# Interface mutations in a minibinder against a molybdopterin synthase sulfur carrier subunit

A tyrosine, set just after a pair of prolines near the C terminus, marks the site addressed here on the molybdopterin synthase sulfur carrier subunit from Leeuwenhoekiella. The binder is a helical protein of 63 residues.

Target sequence: MLIRPKLWLKYKRLFNMEVTLKYFGQLVDVMGSHEEIRSIKAQNTQELLEHLQAQYAISHIPFQLAINQKLVDAEENVKLNEGDVVALLPPYAGG

Starting binder sequence: QSFEGLSKHELDHVIAYTEIIIQAIKDAQKKLGTDSLAAALKYPDAQKAIRKSLKQITAIFNQ

In silico complex, binder last:
Amino acid sequence: MLIRPKLWLKYKRLFNMEVTLKYFGQLVDVMGSHEEIRSIKAQNTQELLEHLQAQYAISHIPFQLAINQKLVDAEENVKLNEGDVVALLPPYAGG
Amino acid sequence: QSFEGLSKHELDHVIAYTEIIIQAIKDAQKKLGTDSLAAALKYPDAQKAIRKSLKQITAIFNQ
């Protein structure tokens, strides 16, 4: 193993994964950006939603999730992986 | 009624759903082991994702 024990523990201690969150519609205003890379402890889509809804005023905004351009059904709980791109897509209000 | 009338946010939405449609087709082709578009479009998971995405795109263009 080429990694020193102390340095390896530092990286292992994070136990977080990096995901890219892409925001659309009114979520851009609430979140303050179109896109961000976020280190998260959530391991699946339900945990991610709970985390975001707890930390931001978005619990009243409906949106669909897509992971790597694949829509997630509202009742589906999908595993998240390192480097995933998660789009938060509110329904278009005009329609 | 034309894409010249779309705001930047509307265009970003259309692009996002277009990418989702493309991925749904690719996923169906991989699942079925085929390059056939016709076969992919008959796959239930692809039809569901495409129908949801087209509904949003259509709403944007028909506003």

That tyrosine, Tyr92, lies in a target loop. The site also includes the nonpolar strand residues Phe24, Ala66 and Leu89, and a largely polar loop bearing Asn68, Gln69, Lys70, Leu71 and Asp73. The binder's first helix runs across the strands and this loop, while its third helix meets target Leu71, Asp73, Pro91 and Tyr92.

All structures and effects described here come from computation, with none measured experimentally. Each design mutates the binder and is compared with the parent sequence, meaning the best one up to that point.

## Glu19Pro

Glu19Pro is computed to be strongly unfavorable. The original glutamate only grazes target Gln69, yet the mutant cannot be placed reliably on the target. Proline lacks the backbone amide hydrogen that a helix needs, so the likely cause is distortion of the first helix.

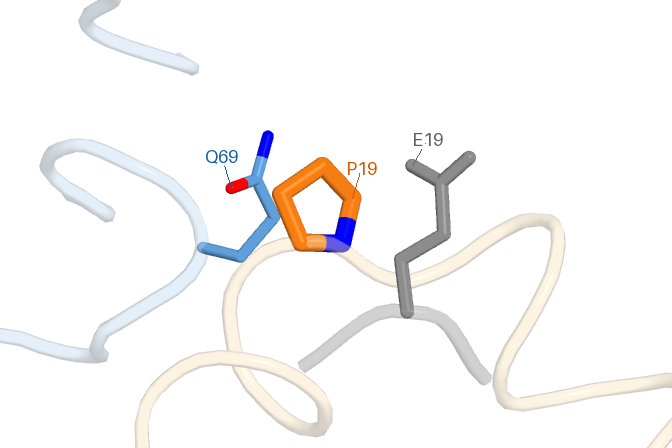
Glu19Pro overlaid on the parent pose near target Gln69, with the old side chain in gray, the new one in orange and target residues in blue. In every panel, a dashed line is a polar contact in that particular model; a bond that most other predictions lack is treated as absent in the text.

## Ile20Ser and Asp27Tyr

Together, Ile20Ser and Asp27Tyr are computed to be highly unfavorable. In the parent sequence, binder Ile20 rests against target Ala66, Gln69 and Leu71, and binder Asp27 just reaches target Lys70. The mutant has no dependable pose. Losing nonpolar bulk at position 20 is a plausible cause, although the tyrosine may contribute.

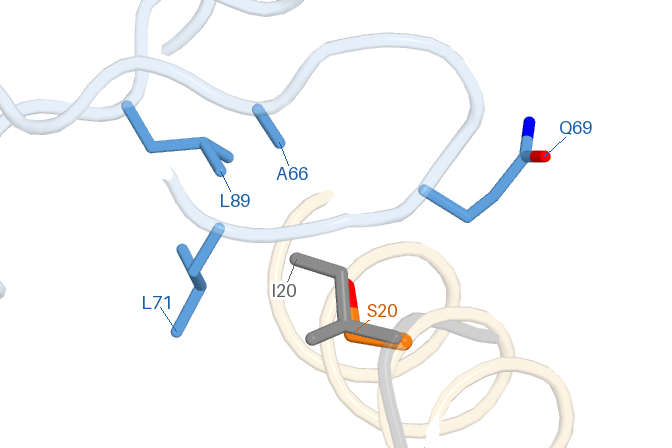
Ile20Ser overlaid on the parent pose, with target Ala66, Gln69, Leu71 and Leu89.

## Gln23Arg

The Gln23Arg design is computed to be favorable and becomes the parent sequence. Glutamine contacts only target Gln69, whereas arginine also lies along Lys70 and hydrogen bonds to the Asn68 backbone. Its longer reach appears to outweigh the cost of bringing a positive charge near that lysine.

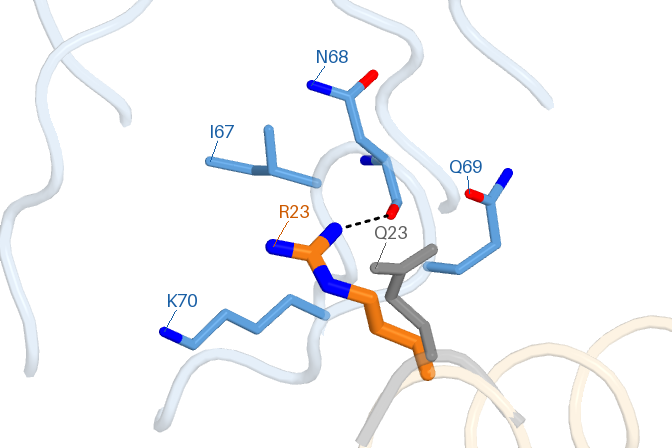
Gln23Arg beside target Ile67, Asn68, Gln69 and Lys70.

## Tyr17Val

Tyr17Val is computed to be neutral and is not retained. Valine gives up the hydrogen bond to target Gln64 and most of the contact with Leu89, while binder Gln56 shifts its hydrogen bond from the backbone of target Tyr92 to that of Leu89. Either the tyrosine contributes little or this rearrangement compensates.

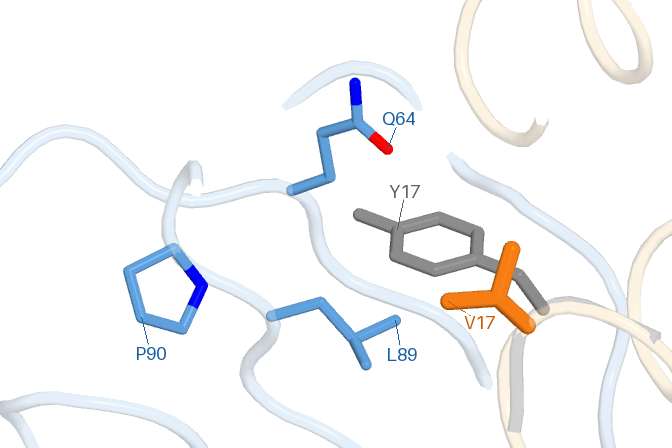
Tyr17Val with target Gln64, Leu89 and Pro90.

## Glu10Gln

For Glu10Gln the computed effect is negligible, and glutamate stays. Both side chains lie against target Tyr92 and hydrogen bond to it, suggesting that this contact does not need a negative charge.

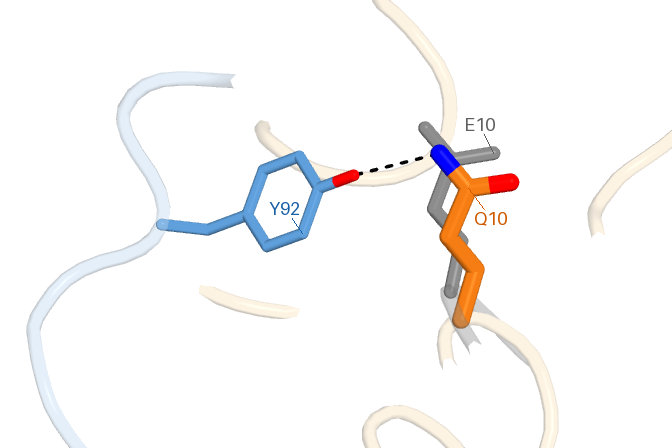
Glu10Gln next to target Tyr92.

## Gln63Phe

At the binder's C terminus, Gln63Phe is computed to be neutral, leaving the parent sequence unchanged. Glutamine touches and hydrogen bonds to target Tyr92, while phenylalanine finds no lasting partner. Chain ends are often mobile, which may explain why the loss costs so little.

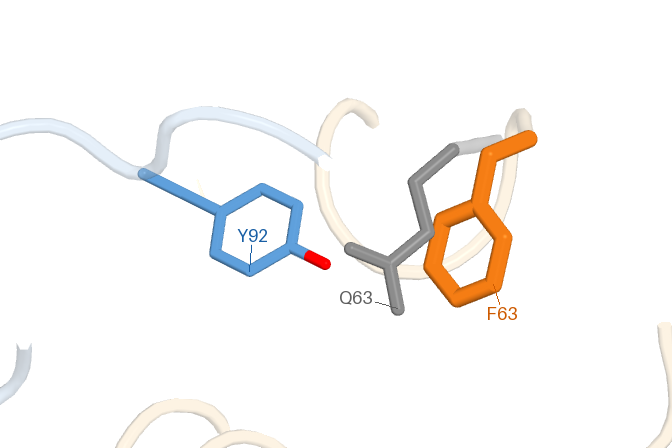
Gln63Phe shown with target Tyr92.

## Ala16Pro and Tyr17Arg

Combining Ala16Pro with Tyr17Arg is computed to be severely unfavorable. The original residues cover target Phe24 and Leu89, respectively, and no trustworthy complex emerges once they are replaced. Proline may disrupt the helix, and arginine would bring charge to a nonpolar patch, but their effects cannot be separated.

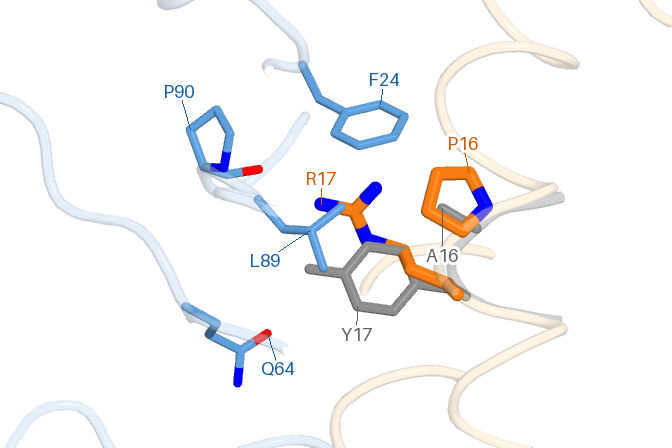
Tyr17Arg and Ala16Pro overlaid on the parent pose, with target Phe24, Gln64, Leu89 and Pro90.

## Tyr17Trp

Tyr17Trp is computed to be favorable and is carried forward. The larger ring keeps the contact with target Leu89 and extends to Leu71. The hydrogen bond to target Gln64 disappears, as does the salt bridge between binder Lys52 and target Asp73. Spanning both leucines seems to be worth more than these polar interactions, consistent with valine's tolerated loss of the Gln64 bond.

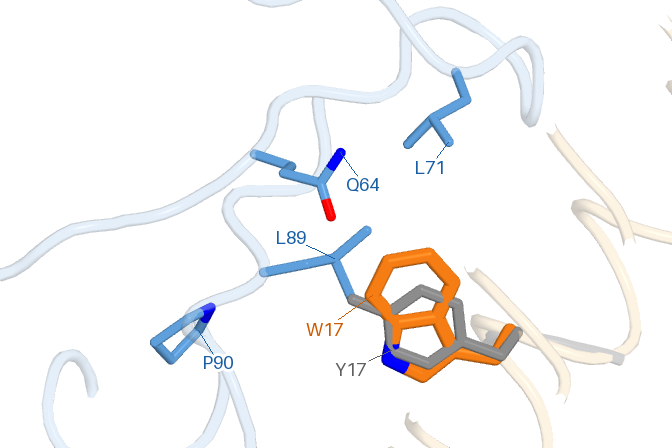
Tyr17Trp among target Gln64, Leu71, Leu89 and Pro90.

## Ala16Leu and Arg23His

The design carrying Ala16Leu and Arg23His is computed to be unfavorable. Leucine keeps the contact with target Phe24 and adds Leu89. Histidine remains against target Gln69 and Lys70 but loses the Asn68 backbone hydrogen bond, and binder Lys31 now sits near the like charge of target Lys70. These changes along the loop could explain the decline, though crowding by leucine is not excluded.

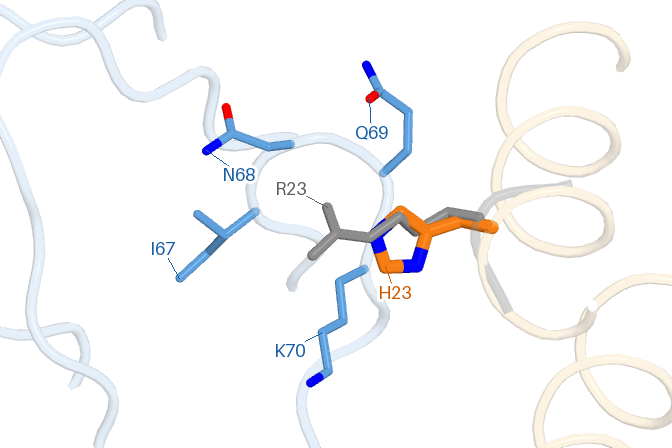
Arg23His beside target Ile67, Asn68, Gln69 and Lys70.

## His13Met

His13Met, computed to be favorable, enters the parent sequence. Both residues lie against target Phe24, but with methionine, binder Glu10 regains packing against target Tyr92 and binder Asp12 against target Phe24. A flexible nonpolar side chain may fit this aromatic surface better and let its neighbors settle.

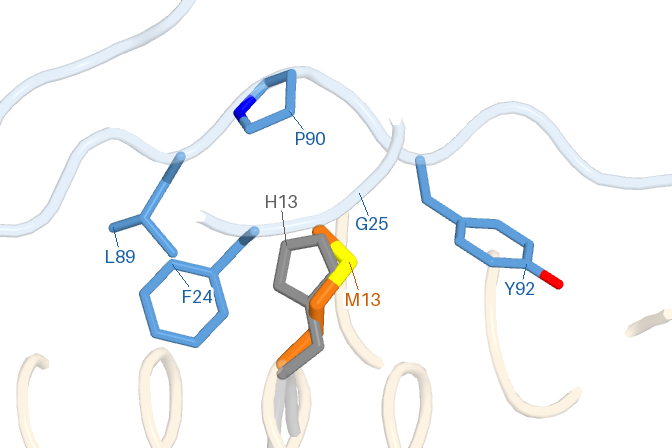
His13Met with target Phe24, Gly25, Leu89, Pro90 and Tyr92.

## Glu19Asp and Gln63Val

Glu19Asp with Gln63Val is computed to be neutral, and neither is kept. The shorter acid still meets target Gln69. Valine loses the contact with target Tyr92, as does binder Ala59, again suggesting that the binder's C-terminal end contributes little.

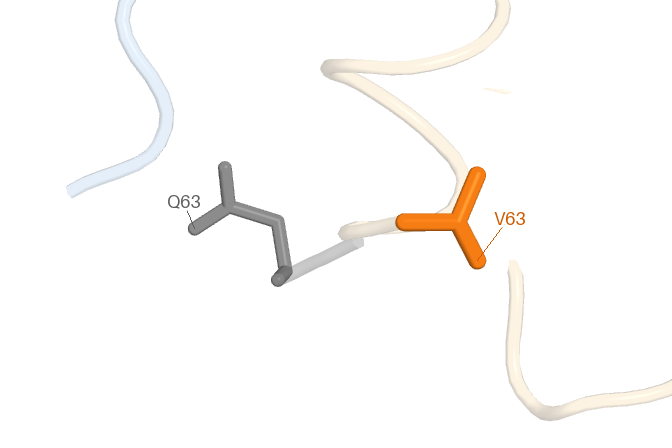
Gln63Val, with the parent binder overlaid on the new pose and no target residue near enough to draw.

## His9Asp and Met13Tyr

Pairing His9Asp with Met13Tyr makes no appreciable computed difference, so the parent sequence stands. Aspartate hydrogen bonds to target His34, where the binder's histidine has no stable partner. Tyrosine keeps the contact with target Phe24, adds Leu89 and Tyr92, and hydrogen bonds to the backbone of Pro90 and Tyr92. Binder Asp12 loses its contact with target Phe24, but the contacts do not clearly explain why the richer network brings no gain.

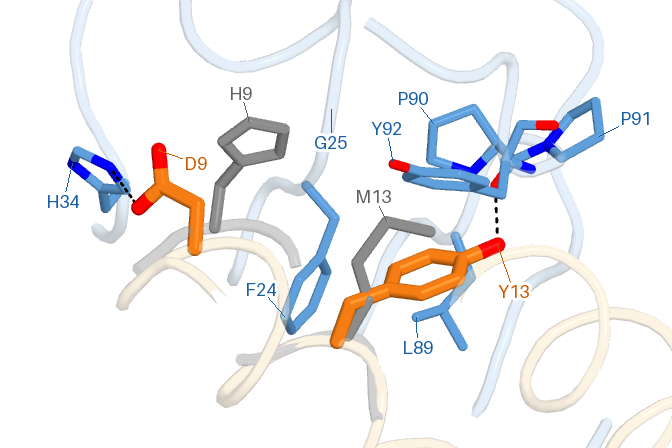
Met13Tyr and His9Asp with target residues including Phe24, His34, Leu89, Pro90 and Tyr92.

## His9Asp and Leu11Arg

When His9Asp is paired with Leu11Arg, the design is computed to be favorable, and both mutations are retained. Aspartate here hydrogen bonds to the backbone of target Gly25, while binder Ala59 loses contact with target Tyr92. Neither leucine nor arginine at position 11 engages the target steadily, so any effect there is probably indirect, perhaps through a more polar helix surface. The gain cannot be assigned to either mutation alone.

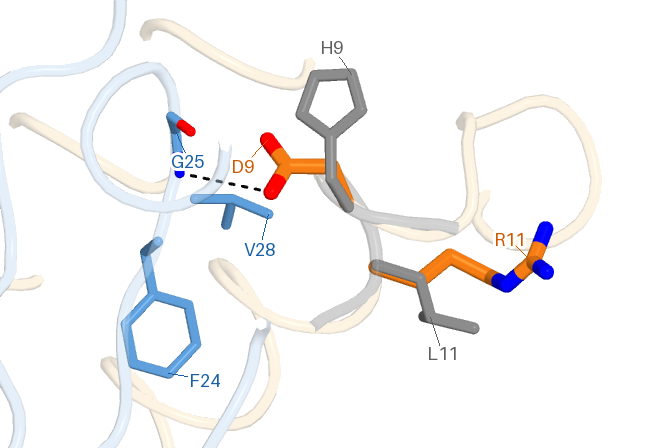
His9Asp and Leu11Arg with target Phe24, Gly25 and Val28.

## Ala16Thr

Ala16Thr is computed to be neutral, and alanine remains. Threonine reaches target Leu89 in addition to Phe24, while binder Asp12 loses its own contact with Phe24. The position evidently has room for a slightly larger residue, and the gain and loss may cancel.

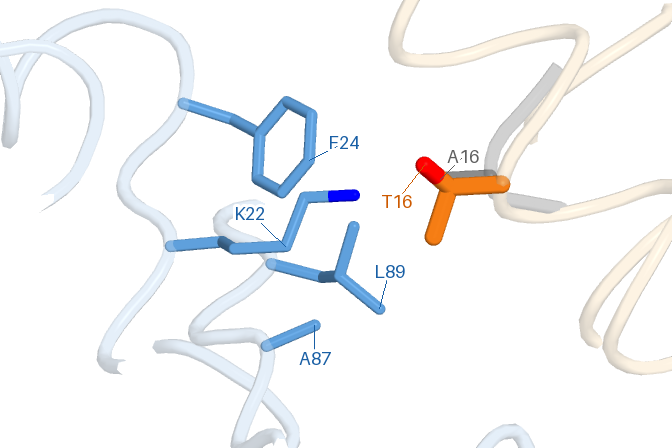
Ala16Thr with target Lys22, Phe24, Ala87 and Leu89.

## Ile20Gln and Arg23Val

The combination of Ile20Gln and Arg23Val is computed to be strongly unfavorable. Glutamine gains a hydrogen bond to the backbone of target Leu71 but leaves Ala66, and valine cannot form arginine's bond to Asn68. Elsewhere, binder Met13 loses target Tyr92, binder Lys31 approaches target Lys70, and binder Gln56 gains target Pro91. A polar group in isoleucine's nonpolar seat probably compounds the loss of the arginine.

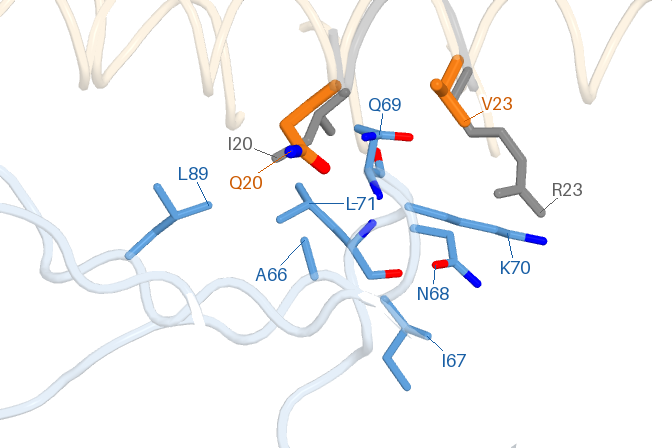
Ile20Gln and Arg23Val with target Ala66 through Leu71 and Leu89.

## Asp27Trp

On its own, Asp27Trp is computed to be unfavorable. In the current parent sequence the aspartate forms a salt bridge with target Lys70. Tryptophan makes no persistent contact in its place, and binder Glu19 also parts from target Gln69. Complementary charge appears more useful than bulk at this edge.

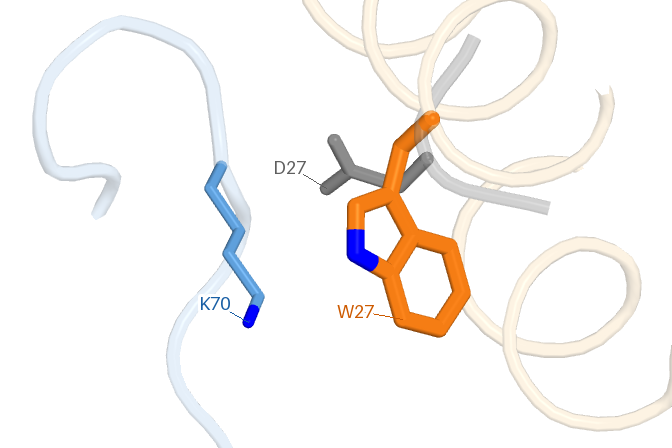
Asp27Trp shown with target Lys70.

## Trp17Tyr and Arg23Gln

Trp17Tyr and Arg23Gln, which restore the starting residues, are jointly computed to be unfavorable. Tyrosine keeps target Leu89 but misses Leu71, and glutamine keeps target Gln69 but misses Asn68 and Lys70. Binder Glu19 loses its contact with Gln69 as well. The result agrees with the separate gains from Tyr17Trp and Gln23Arg.

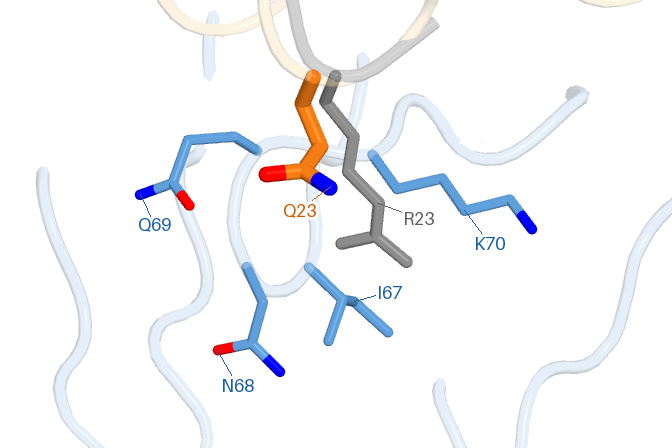
Arg23Gln beside target Ile67, Asn68, Gln69 and Lys70.

## Asp9Ser

Asp9Ser is computed to be neutral, so aspartate is kept. Serine only brushes target Gly25 and lacks the hydrogen bond to its backbone. That bond therefore seems dispensable and is unlikely by itself to explain the gain from His9Asp with Leu11Arg.

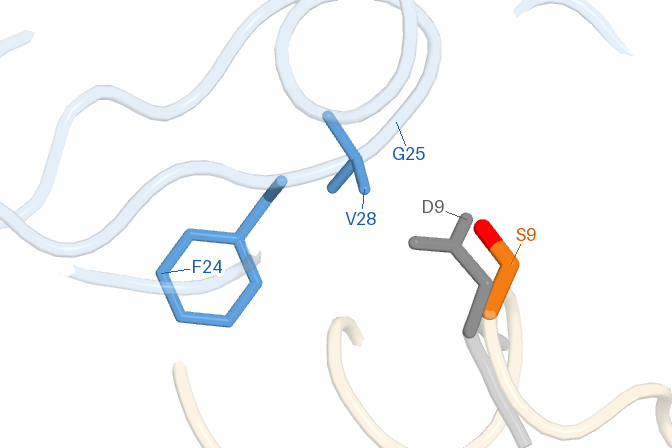
Asp9Ser with target Phe24, Gly25 and Val28.

## His9Asp, Leu11Arg, His13Met, Tyr17Trp and Gln23Arg

The best design overall carries these five mutations. It is computed to be far more favorable than the starting binder, and its interface is predicted with confidence.

Final binder sequence: QSFEGLSKDERDMVIAWTEIIIRAIKDAQKKLGTDSLAAALKYPDAQKAIRKSLKQITAIFNQ

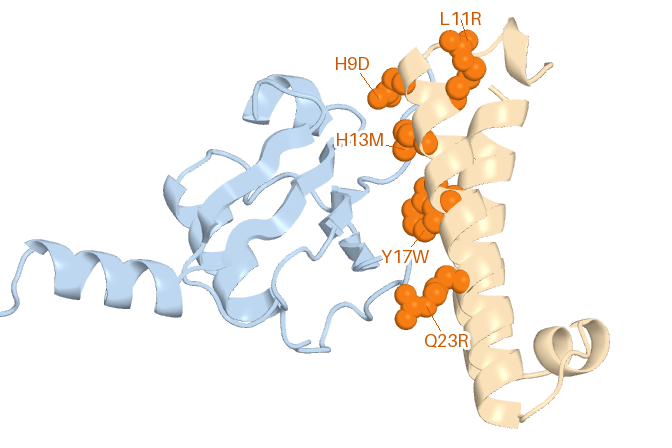
The whole final complex, with the target in pale blue, the binder in pale orange and side chains that differ from the start as orange spheres.

## What the predictions favor at this site

The predictions favor an unbroken first helix with a nonpolar face. On the binder, that means flexible Met13 against target Phe24 and Tyr92, broad Trp17 across target Leu71 and Leu89, and branched Ile20 against target Ala66, Gln69 and Leu71. A small residue, alanine or threonine, suffices at position 16. Toward the target's polar loop they favor Arg23, long enough to reach the Asn68 backbone, and an acidic residue at position 27 opposite Lys70.

The third helix adds a salt bridge from binder Lys48 to target Asp73 and contacts from binder Lys52, Gln56 and Ile60 to target Leu71 or Tyr92, although no mutation tests these positions. Binder positions 9, 10, 19 and 63 tolerate the replacements described, apart from proline at 19, and extra hydrogen bonds do not reliably improve predicted binding.

The predictions argue against proline within the first helix and against trading the acid at position 27 for a bulky aromatic. On the evidence of paired mutations, they also disfavor polar residues at position 20 and shorter replacements for Arg23.